The starting design is a 71-residue minibinder, three helices followed by a loop and a short strand, modelled on a class IV adenylate cyclase from a Candidatus Helarchaeota archaeon.

Target sequence: MFEVEIKAYLDDITSVETRLQQLDAIFQKSIHQSDTYFQHPIRNFAQTDEALRIRISNNQSYLTYKGPKLDSSSKTREELELKIQKPDKTSEILKKLGFSPVLIVTKTRKIYSMDDIIISIDDVDDLGYFIEFELEVTDKEIIPSARDRLISLLNKLGIPKDKLERRSYLELRLLKMLGKL

Starting binder: NSSSEDEELIEQIVDALESGDKDALYKIIRDNPGNKKIVTIANMALFIIYVKRFADDDDDDGDDFVVRIRR

The predicted pose of the binder on its target:
Amino acid sequence: MFEVEIKAYLDDITSVETRLQQLDAIFQKSIHQSDTYFQHPIRNFAQTDEALRIRISNNQSYLTYKGPKLDSSSKTREELELKIQKPDKTSEILKKLGFSPVLIVTKTRKIYSMDDIIISIDDVDDLGYFIEFELEVTDKEIIPSARDRLISLLNKLGIPKDKLERRSYLELRLLKMLGKL
Amino acid sequence: NSSSEDEELIEQIVDALESGDKDALYKIIRDNPGNKKIVTIANMALFIIYVKRFADDDDDDGDDFVVRIRR
């Protein structure tokens, strides 16, 4: 299963939502999500190939550990995920144990669907507005046609190609903090 | 350290982040151990490169598209 996606900056959410409605896109849900990644006090997680995250998604919160890839040819990792009730308290405990938050990304995401395309309109704290299109395909050979479908939708929504943004919200967050956006 | 030296190191960190050059970031951390600001920023850049690997299975970073393998 392959996920093909593009992301673009938006100047204005209202005009894009109006065009989505005109294209008969179906509103699915709105989520509020905050991701906080933590660095270990002694281990360098970038070197050990590990990650620790608290995710808040609407009324649900999770503590997730991701372990190293099992071998050099695999994308498979051990994942240990625990549903938690008190993410603020959990974060406080991690800090007491010497973990430190690296970066936090908080967004409100409205999700629409159009056929097999998932459309997300994001209001990302401190970064502004974005739209993401994603499409799953089962075969590597149909990825080029999936790309073409997403570009066609971008054009129908009136979003110019110079608004396309490949960098993650985490990367944009760091660049903005450094005055490099 | 002067703010001018920090600005030069920040530019090196941004360049390493954009190119995915982890070795440059490790070198900056190793060479500047007493500079908490630079070490923090370089570690954030390392972390971003690293988190990208968790979500991204495509070894071509030059396109406007992201293709990921899902289970």

Every structure and binding outcome here is computed, not measured.

The binder's third helix lays M44, F47, I48 and V51 across a largely hydrophobic target surface that includes Y37, V102, L103, L170 and L174, while binder Y50 reaches the region around target D49. The first helix rests against target E171, L175 and L178. The binder's strand pairs, backbone to backbone, with target E3 and E5. Each round makes replacements in the incumbent, the best binder so far.

If you make D57A and R68K in this binder, predicted binding stays put, and the starting design remains the incumbent. Loop position 57 has no lasting target contact either way. On the strand, lysine keeps the backbone hydrogen bond to target E3 and the salt bridge to E5, giving up the bridge to E3 at no evident cost.

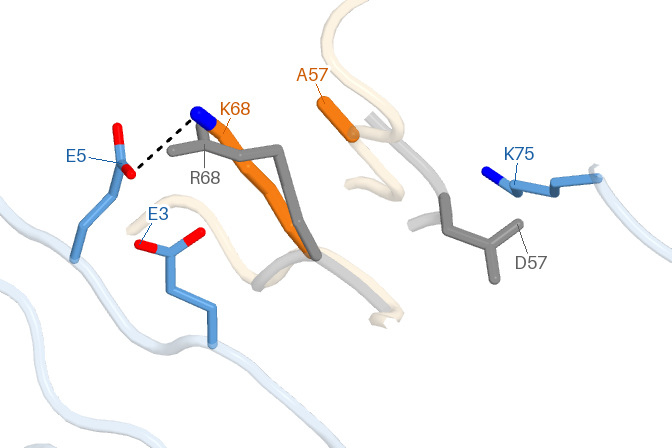
R68K and D57A near target E3, E5 and K75, with old side chains gray, new ones orange and target residues blue. The close-ups each come from a single predicted structure, whose polar contacts are dashed; the text goes by what most predictions agree on, which may be fewer bonds.

With L46P and R70Y, the binder is predicted to hold the target more loosely. Binder L46 only grazes target A46, while R70 bonds to the backbone of target M1 and pairs with E3. The variant cannot be placed reliably. Proline may disrupt the third helix, though its effect is not isolated.

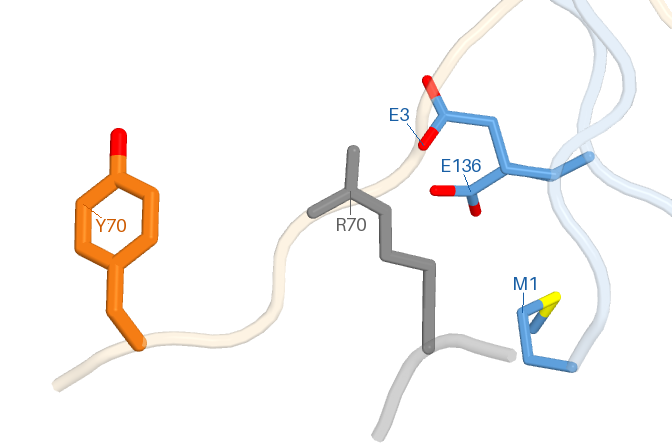
R70Y laid onto the incumbent's pose, beside target M1, E3 and E136.

As far as predicted binding goes, V51K with R53E is neutral, and neither is kept. Lysine at the end of the third helix retains target L170 but loses Y37, and loop position 53 stays free of steady contact. The pose shifts, loosening binder F47 from target V102 and binder Y50 from target D49, so this region appears to tolerate some rearrangement.

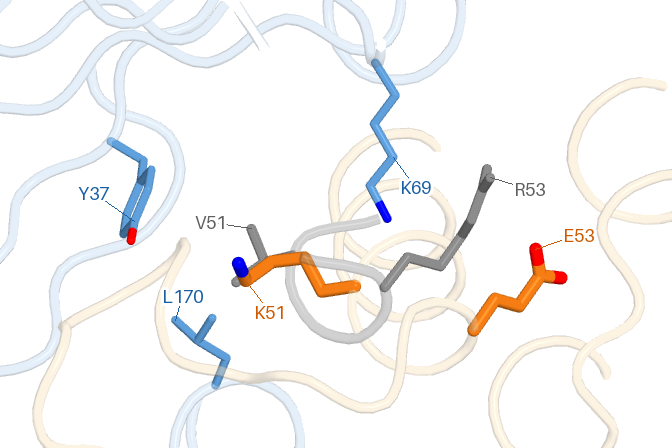
V51K and R53E with target Y37, K69 and L170.

Versus the incumbent, I48Y with R68Y is predicted to bind worse. Binder I48 nestles among target L103, L170, E171 and L174, and binder R68 pairs with target E3 and E5. No dependable pose emerges afterward. Tyrosine may be too bulky at 48, but the strand replacement could contribute too.

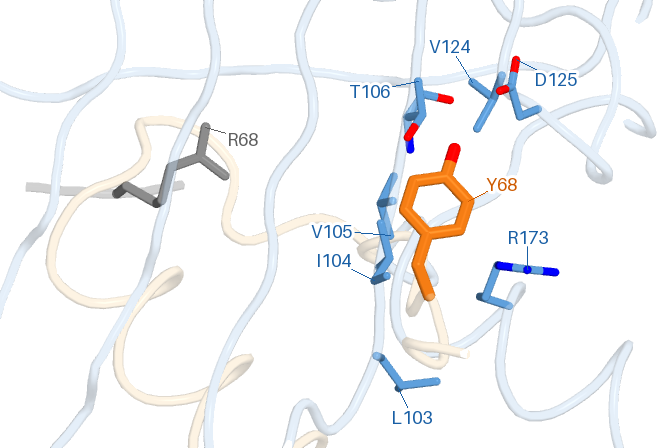
R68Y overlaid on the incumbent's pose, with target residues including L103, V124 and R173.

Computed binding under A45I and V66N is impaired. Binder A45, in the third helix, just brushes target L174, and binder V66 pairs with the backbone of target E5. The new contacts are uncertain. Isoleucine might crowd the helix, or asparagine might support a strand less well than branched valine.

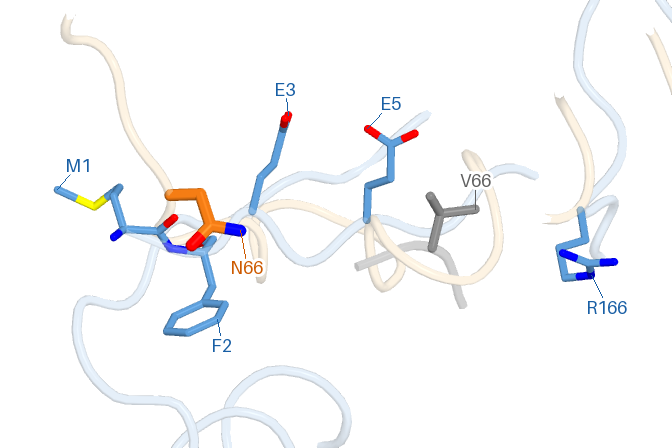
V66N laid onto the incumbent's pose, near target E3, E5 and R166.

If you make L17P and F54W, predicted binding goes down. Binder L17 rests on target E171 from the first helix, and loop residue F54 lies against target A51 and R77. The variant has no trustworthy placement, leaving a broken helix and an oversized ring as possible causes.

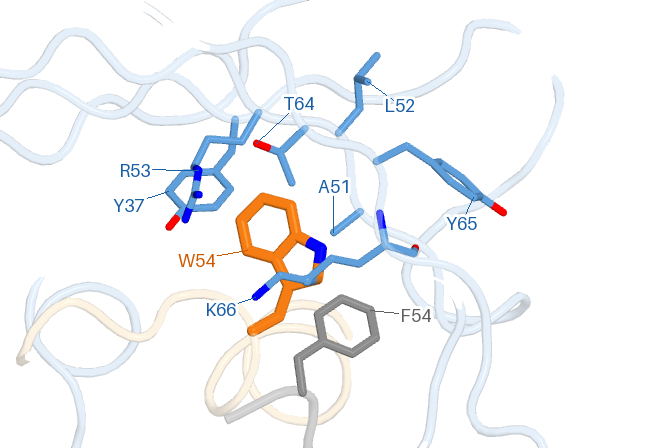
F54W with target residues including Y37, A51 and K66.

With Y26L and I69E, the binder is predicted to hold the target more tightly, and this becomes the incumbent. In the second helix, leucine touches target Q47 more lightly than tyrosine does. On the strand, glutamate lies against target F2 just as isoleucine does. Elsewhere, binder L46 settles on target A46 and binder D57 gains a salt bridge to target K69. These indirect gains may explain the result, but neither replacement can take sole credit.

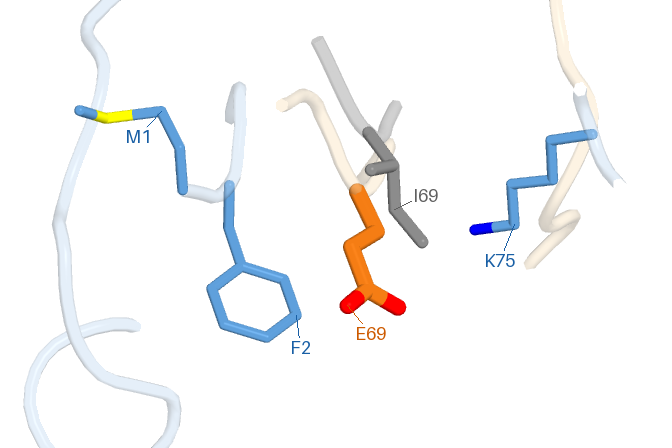
I69E beside target M1, F2 and K75.

For predicted binding, I10A with Y50A is detrimental. Alanine in the first helix scarcely reaches target L178, and nearby binder E7 loses its salt bridge to target K180. Trimming Y50 removes its packing on target A46, D49 and E50, along with hydrogen bonds to D49 and E50. A methyl group seems too little to maintain either set of contacts.

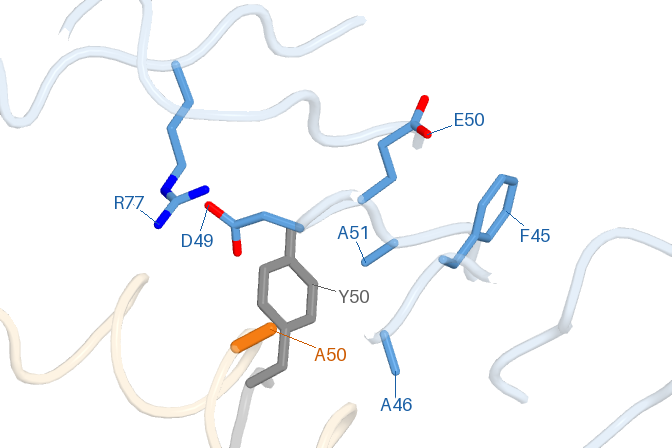
Y50A among target A46, D49, E50 and R77.

Against the incumbent, L26P with R70Y is modelled to bind worse. The contacts do not explain it: position 26 still skims target Q47, and Y70 keeps the backbone bond to target M1 while trading the E3 salt bridge for packing and a hydrogen bond to target E136. Strain from proline in the second helix is one possibility.

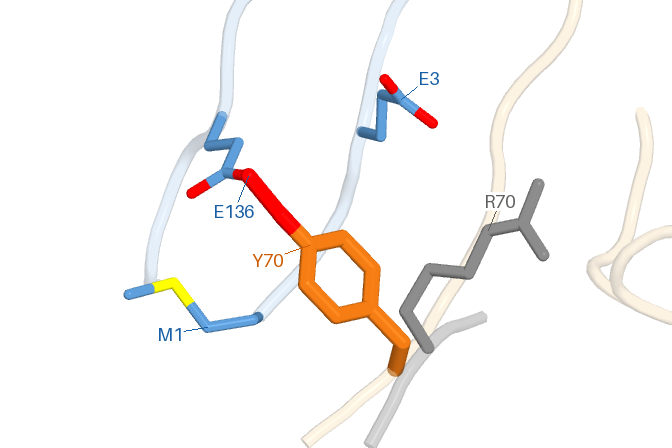
R70Y with target M1, E3 and E136.

Predicted binding under L17D and F54W is severely impaired. The incumbent sets L17 against target E171 and F54 against target A51, K66 and R77, whereas the variant finds no reliable pose. Aspartate would put negative charge beside target E171, a plausible repulsion. However, both replacements of L17 come with F54W, so the blame cannot be divided.

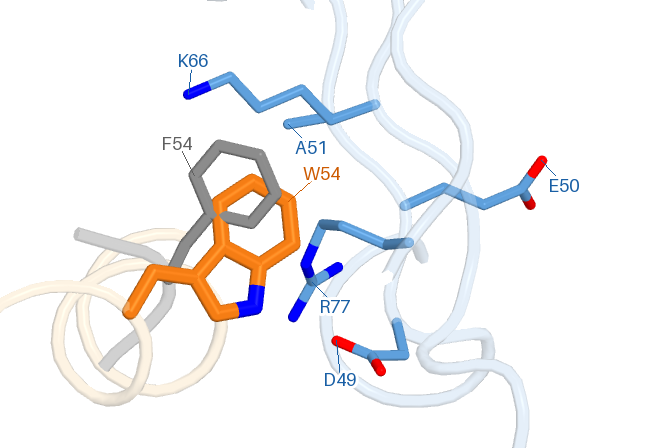
F54W overlaid on the incumbent's pose, near target A51, K66 and R77.

If you make F54Y and R71P, expected binding stays level, and the incumbent stands. Tyrosine keeps the ring against target K66 and R77 while losing A51, and the binder's terminal residue hardly meets target M1 in either form. Proline is probably harmless here because it has no helix to interrupt.

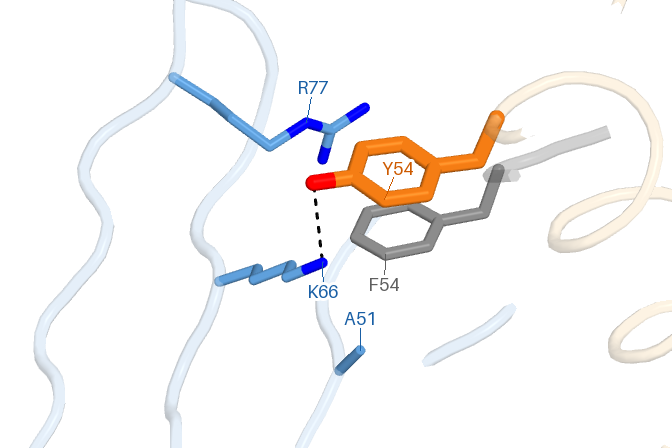
F54Y beside target A51, K66 and R77.

With D58E and E69D, the binder is predicted to hold the target much as the incumbent does, and the pair is set aside. Loop position 58 moves its glancing contact from target K75 to R166. Binder D69 stays on target F2 and adds a salt bridge to K75 without net benefit, suggesting that either acid serves.

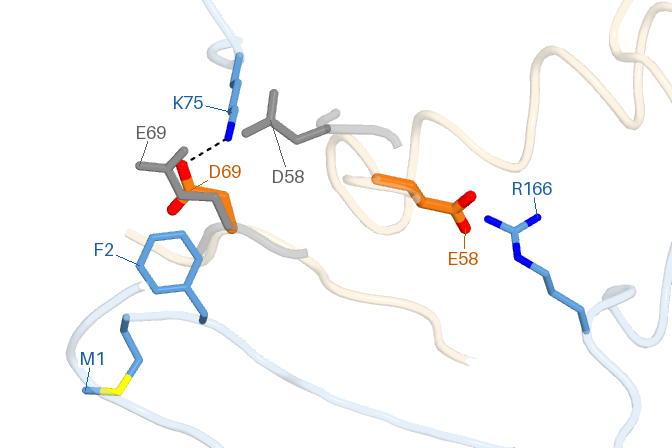
E69D and D58E with target F2, K75 and R166.

As far as modelled binding goes, I48K with G62F is strongly detrimental. Binder I48 sits against target L170, E171 and L174, while loop residue G62 only grazes target R166. The variant cannot be positioned with confidence. Burying a charge between leucines is a likely cost, even with E171 nearby, and losing glycine may also restrict the loop.

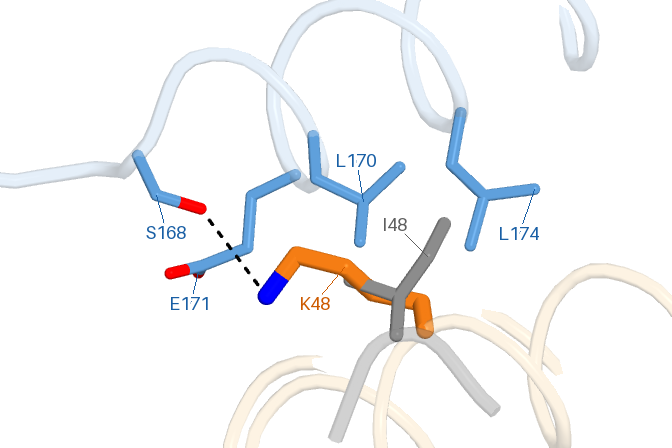
I48K among target S168, L170, E171 and L174.

Versus the incumbent, I41Q with R68M is expected to bind worse. The pair removes a hydrophobic partner for target L178 from the third helix, plus the charge that pairs with target E3 and E5. With no dependable pose for the variant, either loss could be responsible.

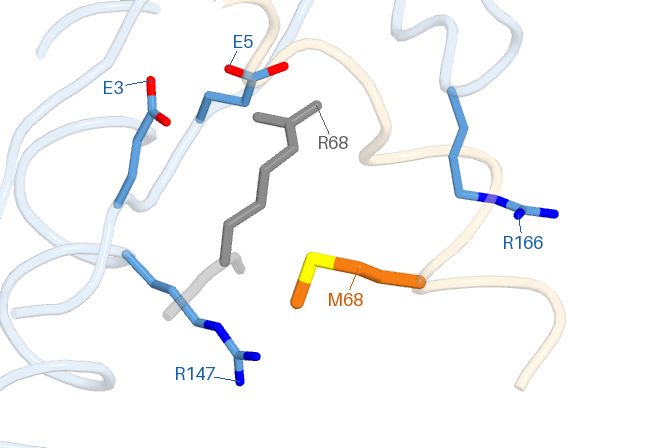
R68M laid onto the incumbent's pose, with target E3, E5, R147 and R166.

Predicted binding under E18S and F47L is improved, and both are carried forward. Position 18 in the first helix only brushes target E171 before and after, though serine may ease repulsion between acids. Leucine at 47 keeps target Y37 and exchanges V102 for L103. Binder M44 now meets target V102 and binder N43 hydrogen-bonds to target N44, while binder Y50 leaves target A46 and the bridge from D57 to target K69 lapses. The smaller side chain may let the helix seat better.

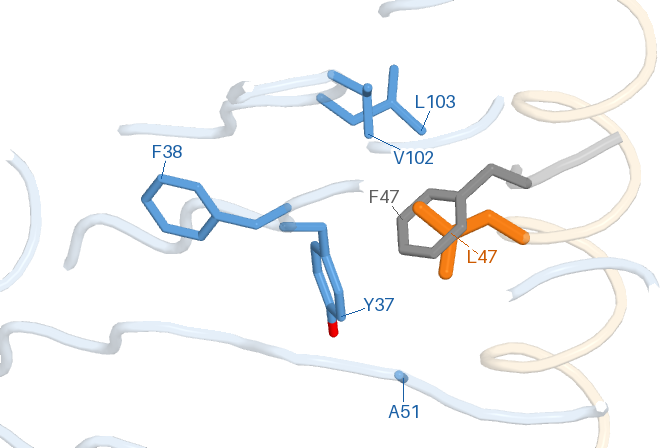
F47L near target Y37, V102 and L103.

If you make K52Y and E69L, computed binding goes down. Just past the third helix, K52 gives up a salt bridge to target E171, and tyrosine instead lies on target Y37 and L170. Binder Y50 also loses packing on target D49, E50 and A51. Leucine at 69 still touches target F2, so the cost may lie in the lost charges or the disturbance around Y50.

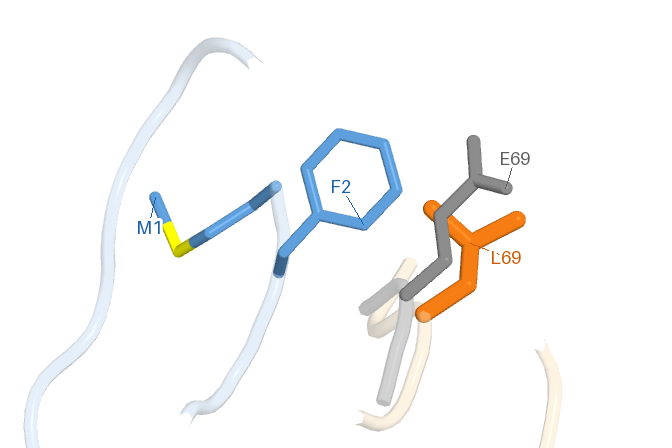
E69L beside target M1 and F2.

With Y50N and F54Q, the binder is predicted to hold the target far more tightly, making this the incumbent. Y50 spreads over target D49, E50, A51, K66 and R77 and bonds to the G67 backbone. Asparagine keeps target D49, hydrogen-bonds to the backbone of target A46, and engages target K69 and R77 through its own backbone. Position 54 moves from target K66 and R77 to K75, and binder V51 leaves target Y37 and L170. Compact amides may suit this charged surface better than rings, while offering side-chain hydrogen bonds that alanine cannot.

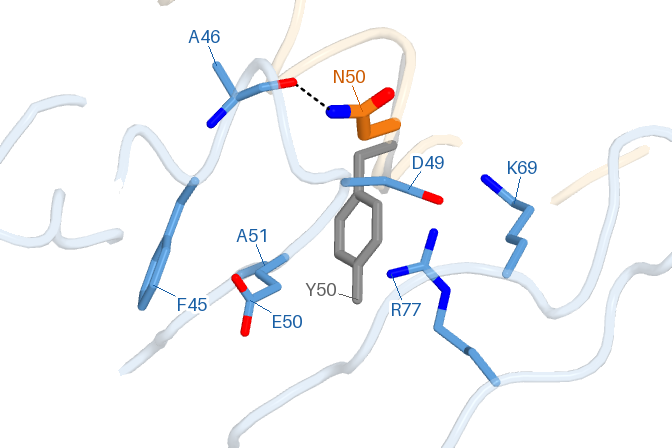
Y50N among target A46, D49, K69 and R77.

For predicted binding, I41V with R68E is neutral, so the incumbent stays. Valine still covers target L178. Glutamate keeps the backbone bond to target E3 but loses the salt bridges and sits close to that residue's like charge. Binder R53 picks up target E5, perhaps compensating, while binder D63 loses its bridge to target R147.

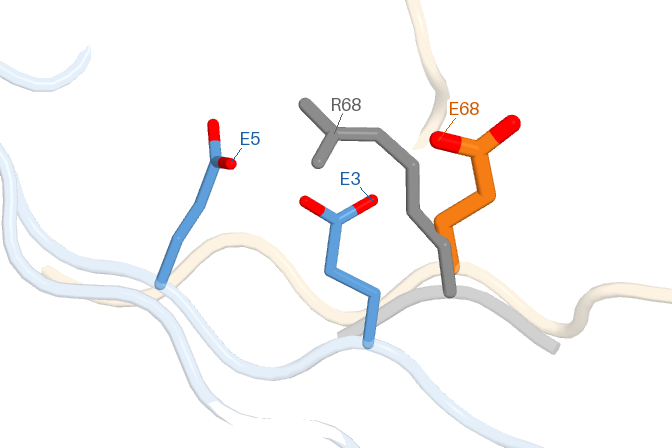
R68E with target E3 and E5.

The best design carries E18S, Y26L, F47L, Y50N, F54Q and I69E. It has a confidently modelled interface and is predicted to bind far better than the start.

Its sequence: NSSSEDEELIEQIVDALSSGDKDALLKIIRDNPGNKKIVTIANMALLIINVKRQADDDDDDGDDFVVRERR

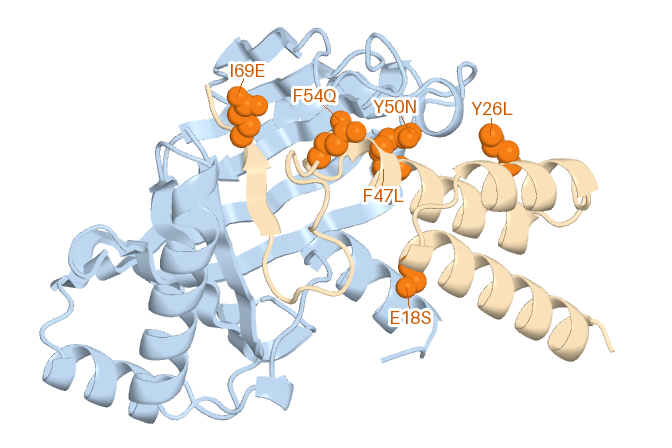
The whole final complex, with the target pale blue, the binder pale orange and side chains that differ from the start as orange spheres.

The predictions favor a binder with an aliphatic helical face: I48 against target L103, L170 and L174, M44 against target V102 and M177, L47 on target Y37, and I10 with isoleucine or valine at 41 on target L178. Beside that face, they favor the amides N50 and Q54 toward target D49, K69, K75 and R77. Because every replacement comes paired, these individual preferences remain inferences.

Along the strand, the models favor backbone pairing from binder 66, 68 and 70 to target E5, E3 and M1, with binder F65 and V67 covering target I6, I151 and I143. An acid appears to suit binder 69. Positive charge at 68 seems optional, since lysine and glutamate both pass, although tyrosine and methionine occur in poorer pairs. The predictions argue against proline within the helices, bulk or charge at 48, polar residues at 17, 41 or 66, tryptophan at 54, and trimming 10 and 50 to alanine.